Q: What chemical problem does this site pose?

A: The target, a bacterial acylphosphatase, presents a glycine-rich loop with exposed backbone, flanked by positively charged arginines and bulky tryptophans. A binder has to accommodate polar, charged and aromatic surfaces within a small space. None of the binders here has been made or assayed, so all structures and outcomes are computed predictions.

Q: The starting binder is a 74-residue minibinder, and these are the sequences.

Target: MLRVRFRVTGRVQGVGFRWWAEAQAQALGLAGFVRNDADGAVSGIAEGDAVALETFRGRLAEGPASARVADVGWDMDAGPGTAAESLPFPFTIQR

Binder: SEEIEEMVQEQLQIVAENLGVTEEDYEALFSEGVKFAEEQLASGKAKSEQDLINQLNDFLFEEARKKAAARAAQ

Here is the predicted structure of the unmutated complex.
Amino acid sequence: MLRVRFRVTGRVQGVGFRWWAEAQAQALGLAGFVRNDADGAVSGIAEGDAVALETFRGRLAEGPASARVADVGWDMDAGPGTAAESLPFPFTIQR
Amino acid sequence: SEEIEEMVQEQLQIVAENLGVTEEDYEALFSEGVKFAEEQLASGKAKSEQDLINQLNDFLFEEARKKAAARAAQ
């Protein structure tokens, strides 16, 4: 089980990105969440096996048809067992 | 207004690309979306055009998901 913080920039809000990402992550069996950031980005945390996470990373870089992805930040330094991080399963959208 | 209706139509197309939406649900969602958008503008809860679009996107997706769930439960 690996945990990743991700942050997607570009034209990614108001284009169905979060709902598309939720569907992608759930199909890959990932836990976590995705949300809109106040600065226009879409970010969240994903948790699962390494292959599923790498597949998800590739899907985020592409995005749904209405989106224009400029960058995918991908930070795998979140260690196991941080007490503050209870992740939803299945993967969900947060407001 | 025509601008609000166009905005709702565009957001509903995005919803339909992501969820199965029946003809009847589409018509209901359009009407509900216009009402929602007008309410956000009148109340001052929409801070910009982009903020209104984001709020409308959230509203329409959530309502479409509720309608799909209600249909599946029957």

How do they meet?

A: From binder helix 1, Q11 hydrogen-bonds to the target's G14 backbone and I14 rests on target V15. From helix 3, N54 bonds to the target's Q13 and G14, N57 contacts its G14 and R18, and D58 pairs with its R18 and R95. Binder F61 and R65 lie against target W19, with R65 also pairing with target E22.

Q: The first trial edits the binder from N to E at position 57. What happens?

A: It is expected to help greatly. N57 sat against target G14 and hydrogen-bonded to R18. E57 bonds to the target's backbone at G14, V15 and G16, touches W19 and forms a salt bridge with R18. Its longer, negatively charged side chain probably suits a loop lined with backbone NH groups. This becomes the best design so far.

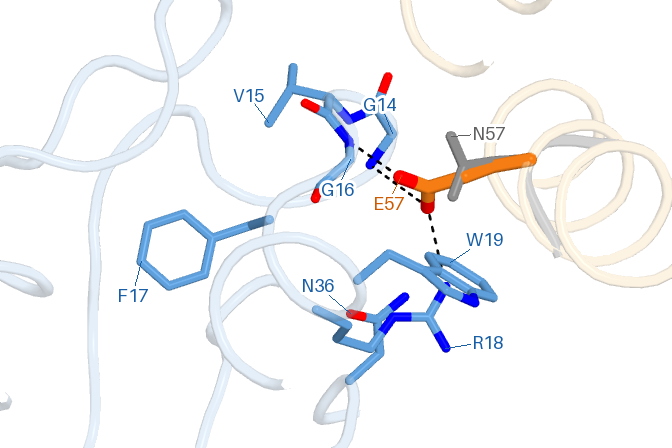
N to E at position 57, with the old side chain gray, the new one orange, and target residues including G14, V15, G16 and R18 blue. In every panel, a dashed line is a polar contact in that particular model; the text follows the consensus of the predictions, so the two can differ.

Q: What about F to N at position 61 with R to F at position 65?

A: The pair is expected to hurt badly and is dropped. F61 covered target G16 and W19, whereas N61 reaches only W19. F65 gives up the salt bridge to target E22 and finds no lasting partner. Either loss could be responsible.

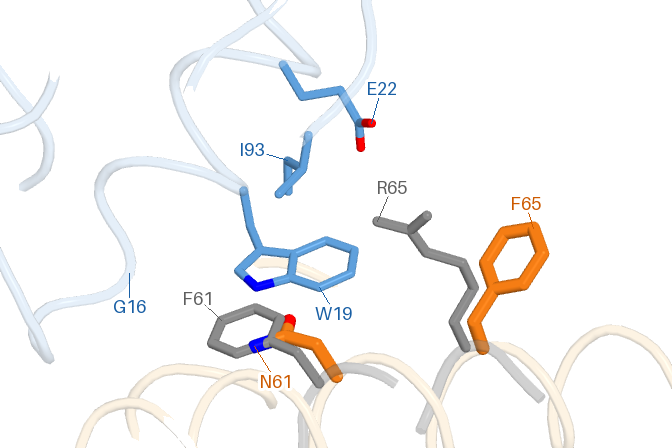
F to N at position 61 and R to F at position 65, near target G16, W19 and E22.

Q: And N to H at position 54?

A: Little change is expected, so N54 stays. Histidine leans on target Q13 in place of the hydrogen bonds to Q13 and G14, while binder D58 gains a bond to target W19. The asparagine's bonds seem replaceable.

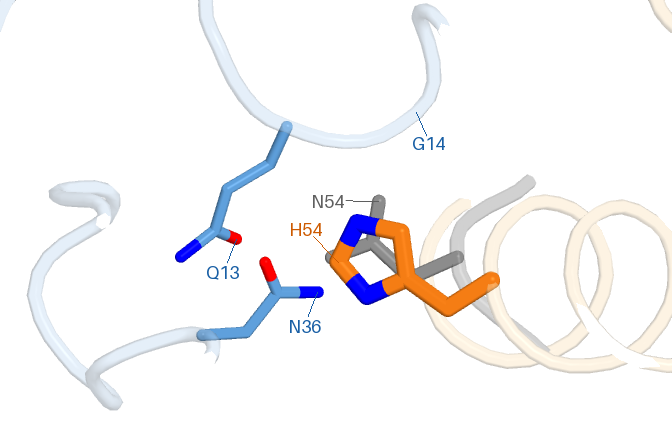
N to H at position 54, beside target Q13 and G14.

Q: How does L to R at position 19 fare with D to E at position 58?

A: Together they are expected to help, and both are carried forward. Binder L19 had no stable contact, and R19 only grazes target W19. E58 retains the aspartate's contacts with target R18 and W19 and adds packing against R18, though binder E62 and R65 lose salt bridges. The longer acid may fit better, but neither edit is tried alone.

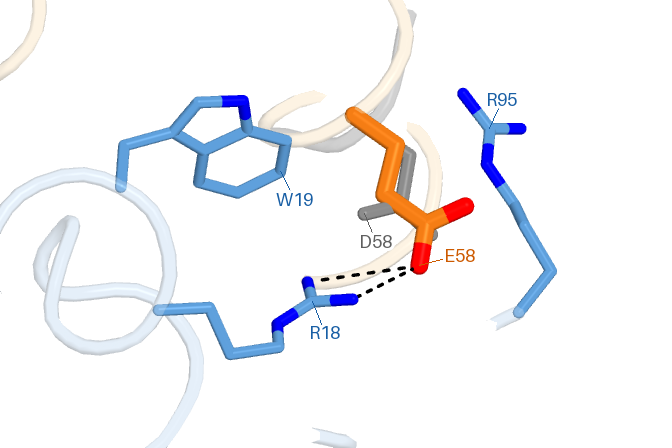
D to E at position 58, with target R18, W19 and R95.

Q: What does N to D at position 54 do?

A: It is expected to hurt a great deal, and N54 remains. Aspartate loses the bonds to target Q13 and G14, and binder E58 loses its hold on target R18. Since histidine does without those hydrogen bonds, the likelier problem is another negative charge near binder E57 and E58.

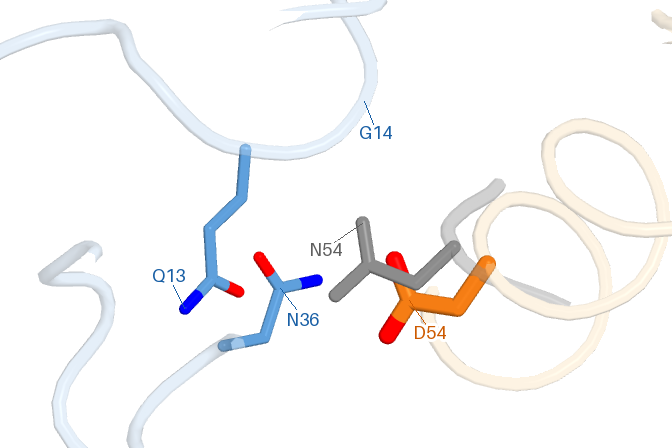
N to D at position 54, beside target Q13 and G14.

Q: Suppose the edit is Q to N at position 11?

A: That is expected to hurt, so Q11 stays. Glutamine hydrogen-bonds to the target's G14 backbone, which asparagine hardly reaches. The same amide on a shorter arm apparently falls short.

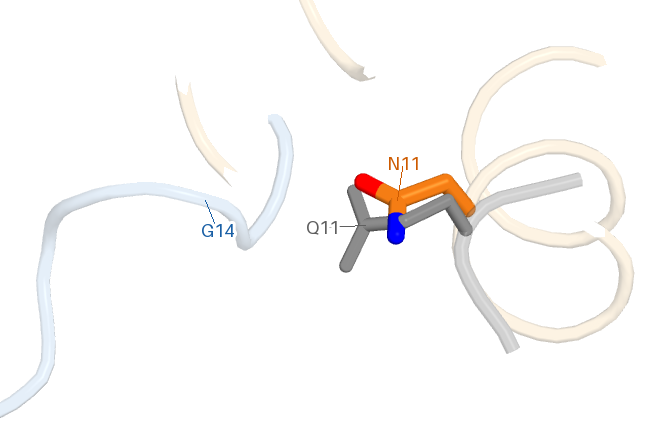
Q to N at position 11, near target G14.

Q: And I to V at position 53?

A: No real difference is expected. Both side chains sit against target G14, suggesting that the smaller branched one suffices. I53 is retained.

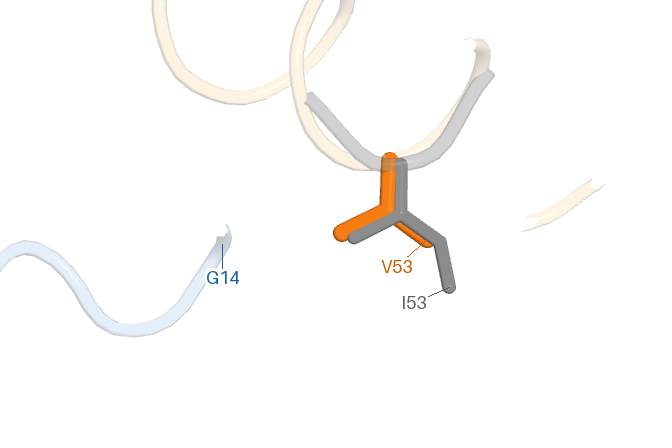
I to V at position 53, near target G14.

Q: What comes of I to S at position 14 with E to K at position 57?

A: These are expected to hurt severely and are discarded. Binder I14 lay against target V15 and S66 while E57 held the loop, but the variant has no reliable placement. Lysine plausibly opposes the backbone NH groups and target R18, although serine's smaller nonpolar surface may also contribute.

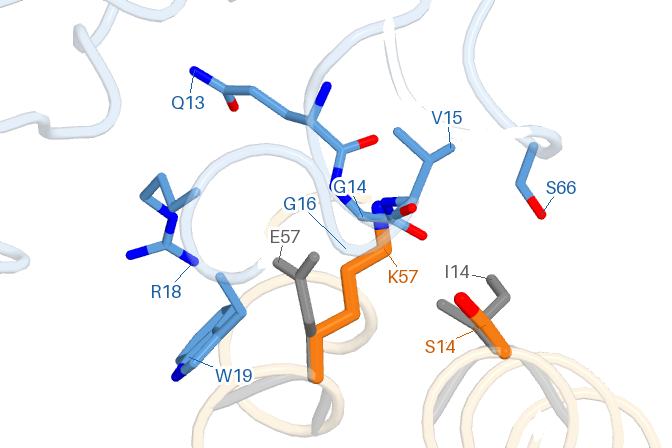
I to S at position 14 and E to K at position 57, overlaid on the earlier pose with target V15, R18 and S66.

Q: What about N to Q at position 18?

A: This edit is expected to help. Binder N18 only skimmed target W19 and W20. Q18 hydrogen-bonds to the target's backbone at G16 and W20 and nestles against W20, probably because the extra carbon brings its amide within reach. It joins the best design so far.

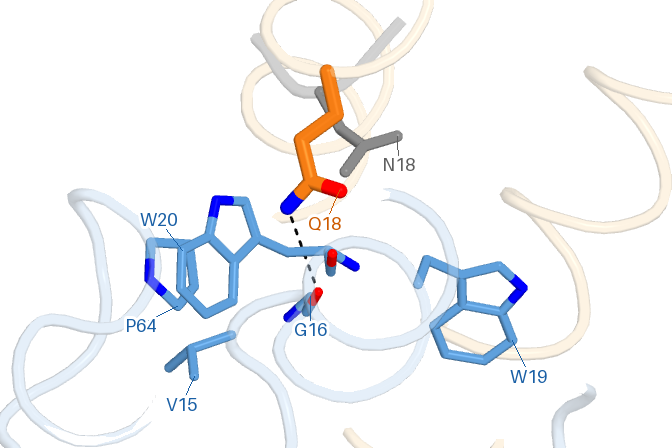
N to Q at position 18, with target G16, W19 and W20.

Q: And E to V at position 57?

A: It is expected to hurt heavily, and E57 stays. The binder can no longer be placed with confidence. Valine's side chain can supply neither the glutamate's backbone hydrogen bonds nor its salt bridge to target R18.

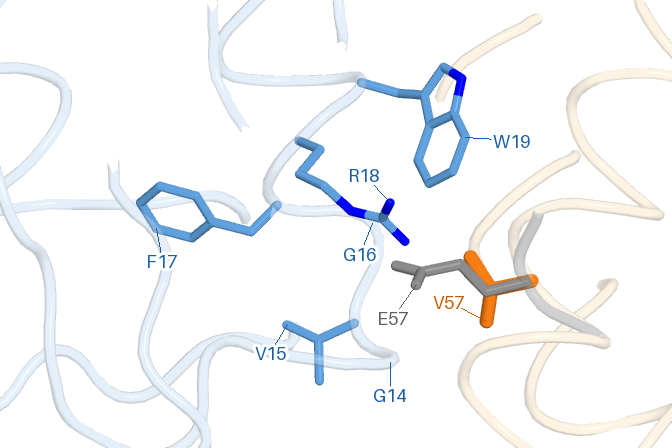
E to V at position 57, overlaid on the earlier pose with target G14, V15, G16 and R18.

Q: How about Q to Y at position 18 with R to Y at position 19?

A: The combination is expected to hurt greatly and is set aside. Binder Y18 still lies on target W20 but loses the backbone bonds, and Y19 merely brushes target W19. Salt bridges regained by binder E62 and R65 evidently don't compensate.

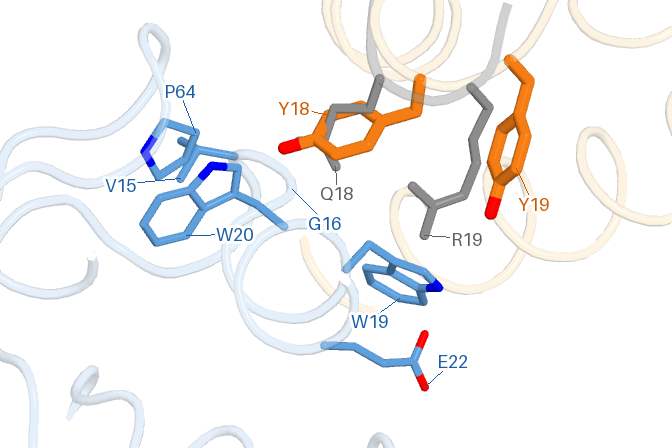
Q to Y at position 18 and R to Y at position 19, near target G16, W19 and W20.

Q: What does Q to Y at position 18 do alone?

A: It is expected to hurt, though less than the pair, so Q18 stays. Tyrosine rests on target W19 without the bonds to G16 and W20, which suggests that ring contact is a poor substitute. The comparison implies that binder Y19 adds a cost, which its contacts don't explain.

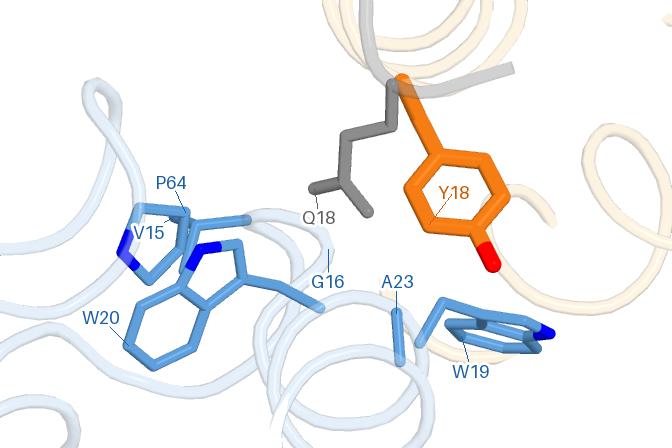
Q to Y at position 18, near target G16, W19 and W20.

Q: And Q to W at position 18 with R to F at position 19?

A: This trial is expected to hurt sharply, and neither edit is kept. Binder W18 meets target W20 without the backbone bonds, F19 has no lasting contact, and E58 stops packing against target R18. The edits' separate shares are unknown.

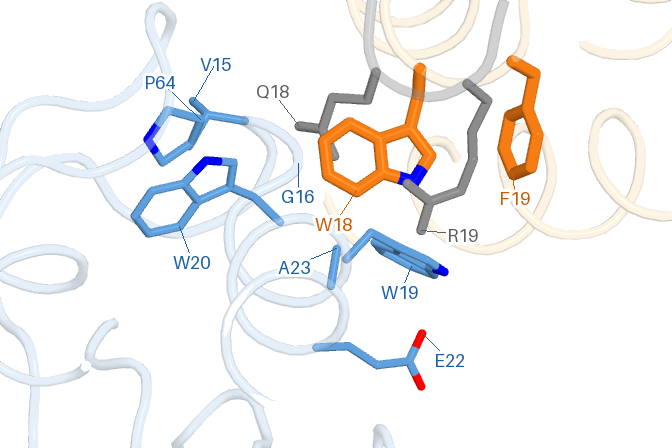
Q to W at position 18 and R to F at position 19, near target W19, W20 and E22.

Q: What happens with I to A at position 53 and N to Q at position 54?

A: They are expected to hurt badly and are dropped. Alanine loses the contact with target G14, while glutamine keeps the bond to target Q13 but not to G14. Binder E58 also loses packing against target R18. Weaker support around G14 may be the cause, through either edit.

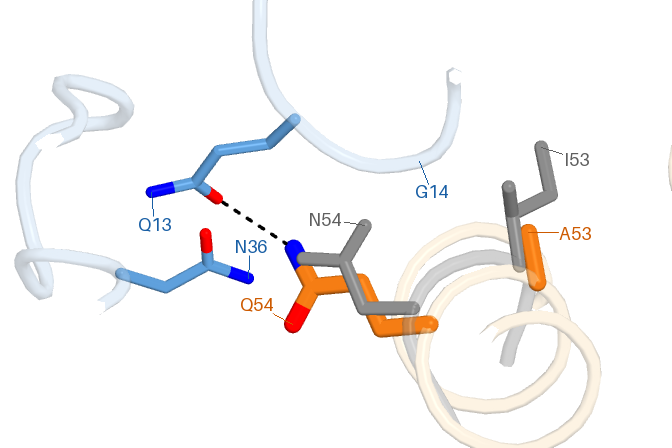
I to A at position 53 and N to Q at position 54, beside target Q13 and G14.

Q: And E to Y at position 57?

A: Tyrosine is expected to hurt greatly, leaving no dependable binding arrangement. A bulky neutral ring presumably cannot reproduce the glutamate's hold on the target's loop and R18. E57 remains.

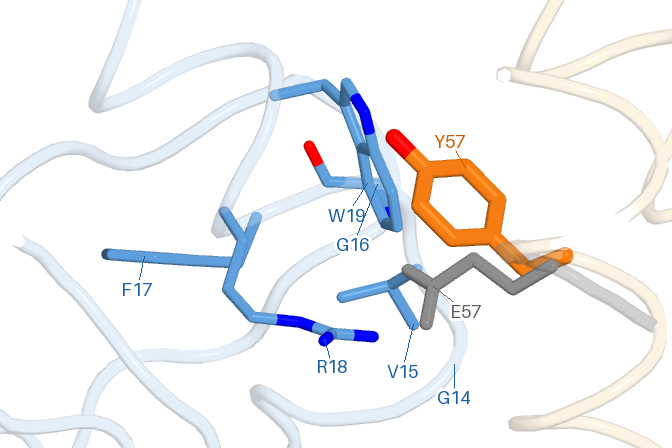
E to Y at position 57, overlaid on the earlier pose with target G14, V15, G16 and R18.

Q: What about E to Q at position 57?

A: This too is expected to hurt severely, with the binder's placement again uncertain, so E57 stays. Glutamine has nearly the same shape, which points to the negative charge as what the loop and target R18 favor.

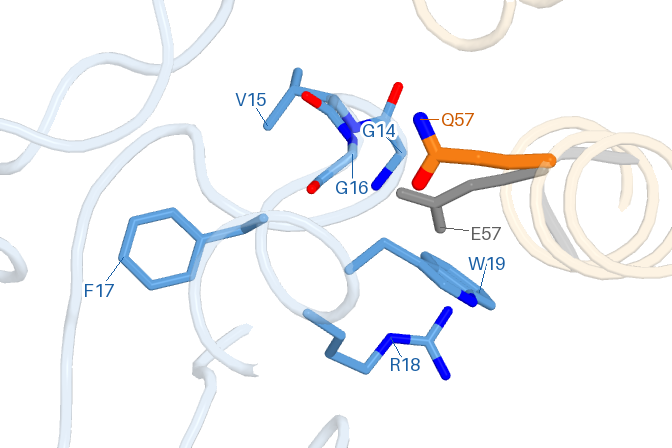
E to Q at position 57, overlaid on the earlier pose with target G14, V15, G16 and R18.

Q: How does E to M at position 58 fare?

A: It is expected to hurt a great deal and is discarded. E58 lay against target R18 and W19 and paired with R18 and R95, whereas the methionine variant finds no convincing position. Length without charge seems insufficient.

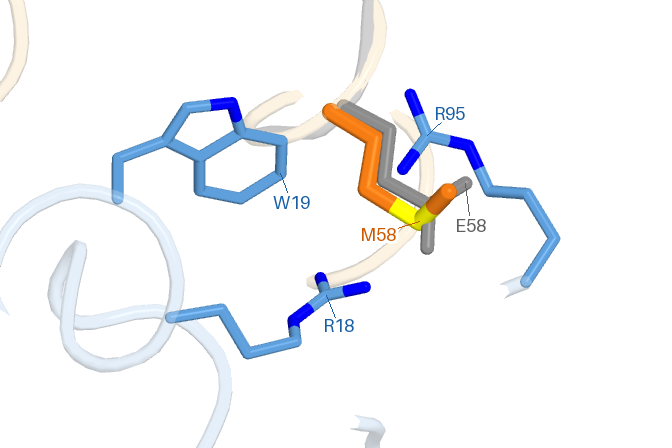
E to M at position 58, overlaid on the earlier pose with target R18, W19 and R95.

Q: And R to K at position 19?

A: Essentially no change is expected, and binder R19 stays. Arginine only grazes target W19 and E22, so lysine, with the same charge and no stable contact, seems to sacrifice little.

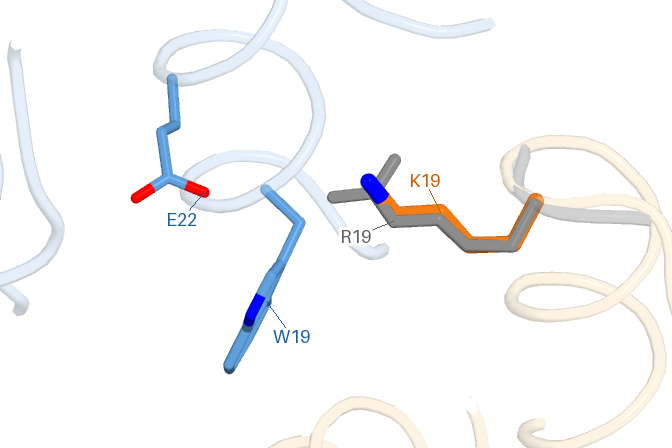
R to K at position 19, near target W19 and E22.

Q: What about I to A at position 14 with R to E at position 19?

A: The pair is expected to hurt and is not kept. Alanine scarcely reaches target V15 and S66, where isoleucine fitted closely, and binder E19 has no steady partner. Binder E62 and R65 regain salt bridges, but lost packing or the reversed charge may outweigh them.

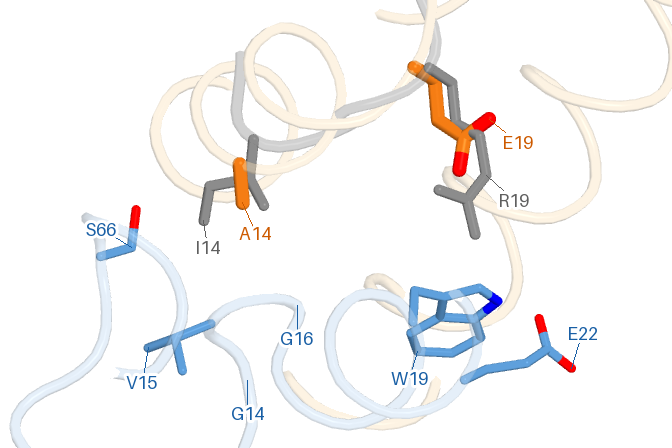
I to A at position 14 and R to E at position 19, with target V15, W19, E22 and S66.

Q: Which design is best overall?

A: It carries N to Q at position 18, L to R at position 19, N to E at position 57 and D to E at position 58. It is predicted to bind far better than the start, with a confidently modelled interface.

Its sequence: SEEIEEMVQEQLQIVAEQRGVTEEDYEALFSEGVKFAEEQLASGKAKSEQDLINQLEEFLFEEARKKAAARAAQ

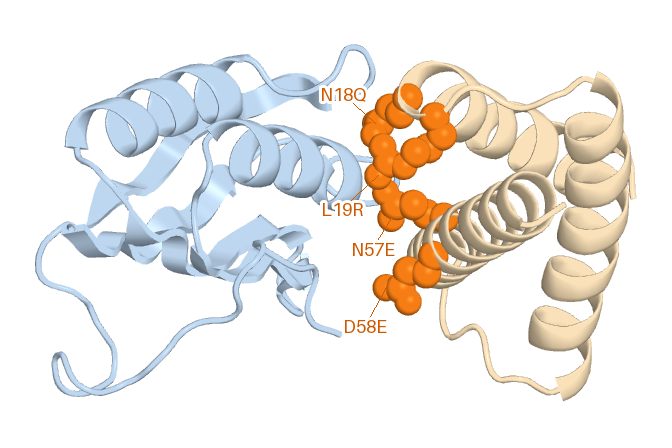
The final complex, with the target pale blue, the binder pale orange and side chains that differ from the start as orange spheres.

Q: What does this target want from a binder?

A: Above all, the predictions favor glutamate at binder position 57, facing the target's G14 to G16 backbone and R18, with another acid at 58 for target R18 and R95. They favor glutamines at binder positions 11 and 18, long enough to reach the target's backbone. Nonpolar packing comes from binder I14, F61 and isoleucine or valine at 53, although the losses at these positions appear only in paired edits. Position 54 accepts asparagine or histidine, and 19 arginine or lysine. The predictions argue against removing the charge at 57 or 58, placing an acid at 54, shortening the amides at 11 or 18, and putting aromatic rings at 18 and 19.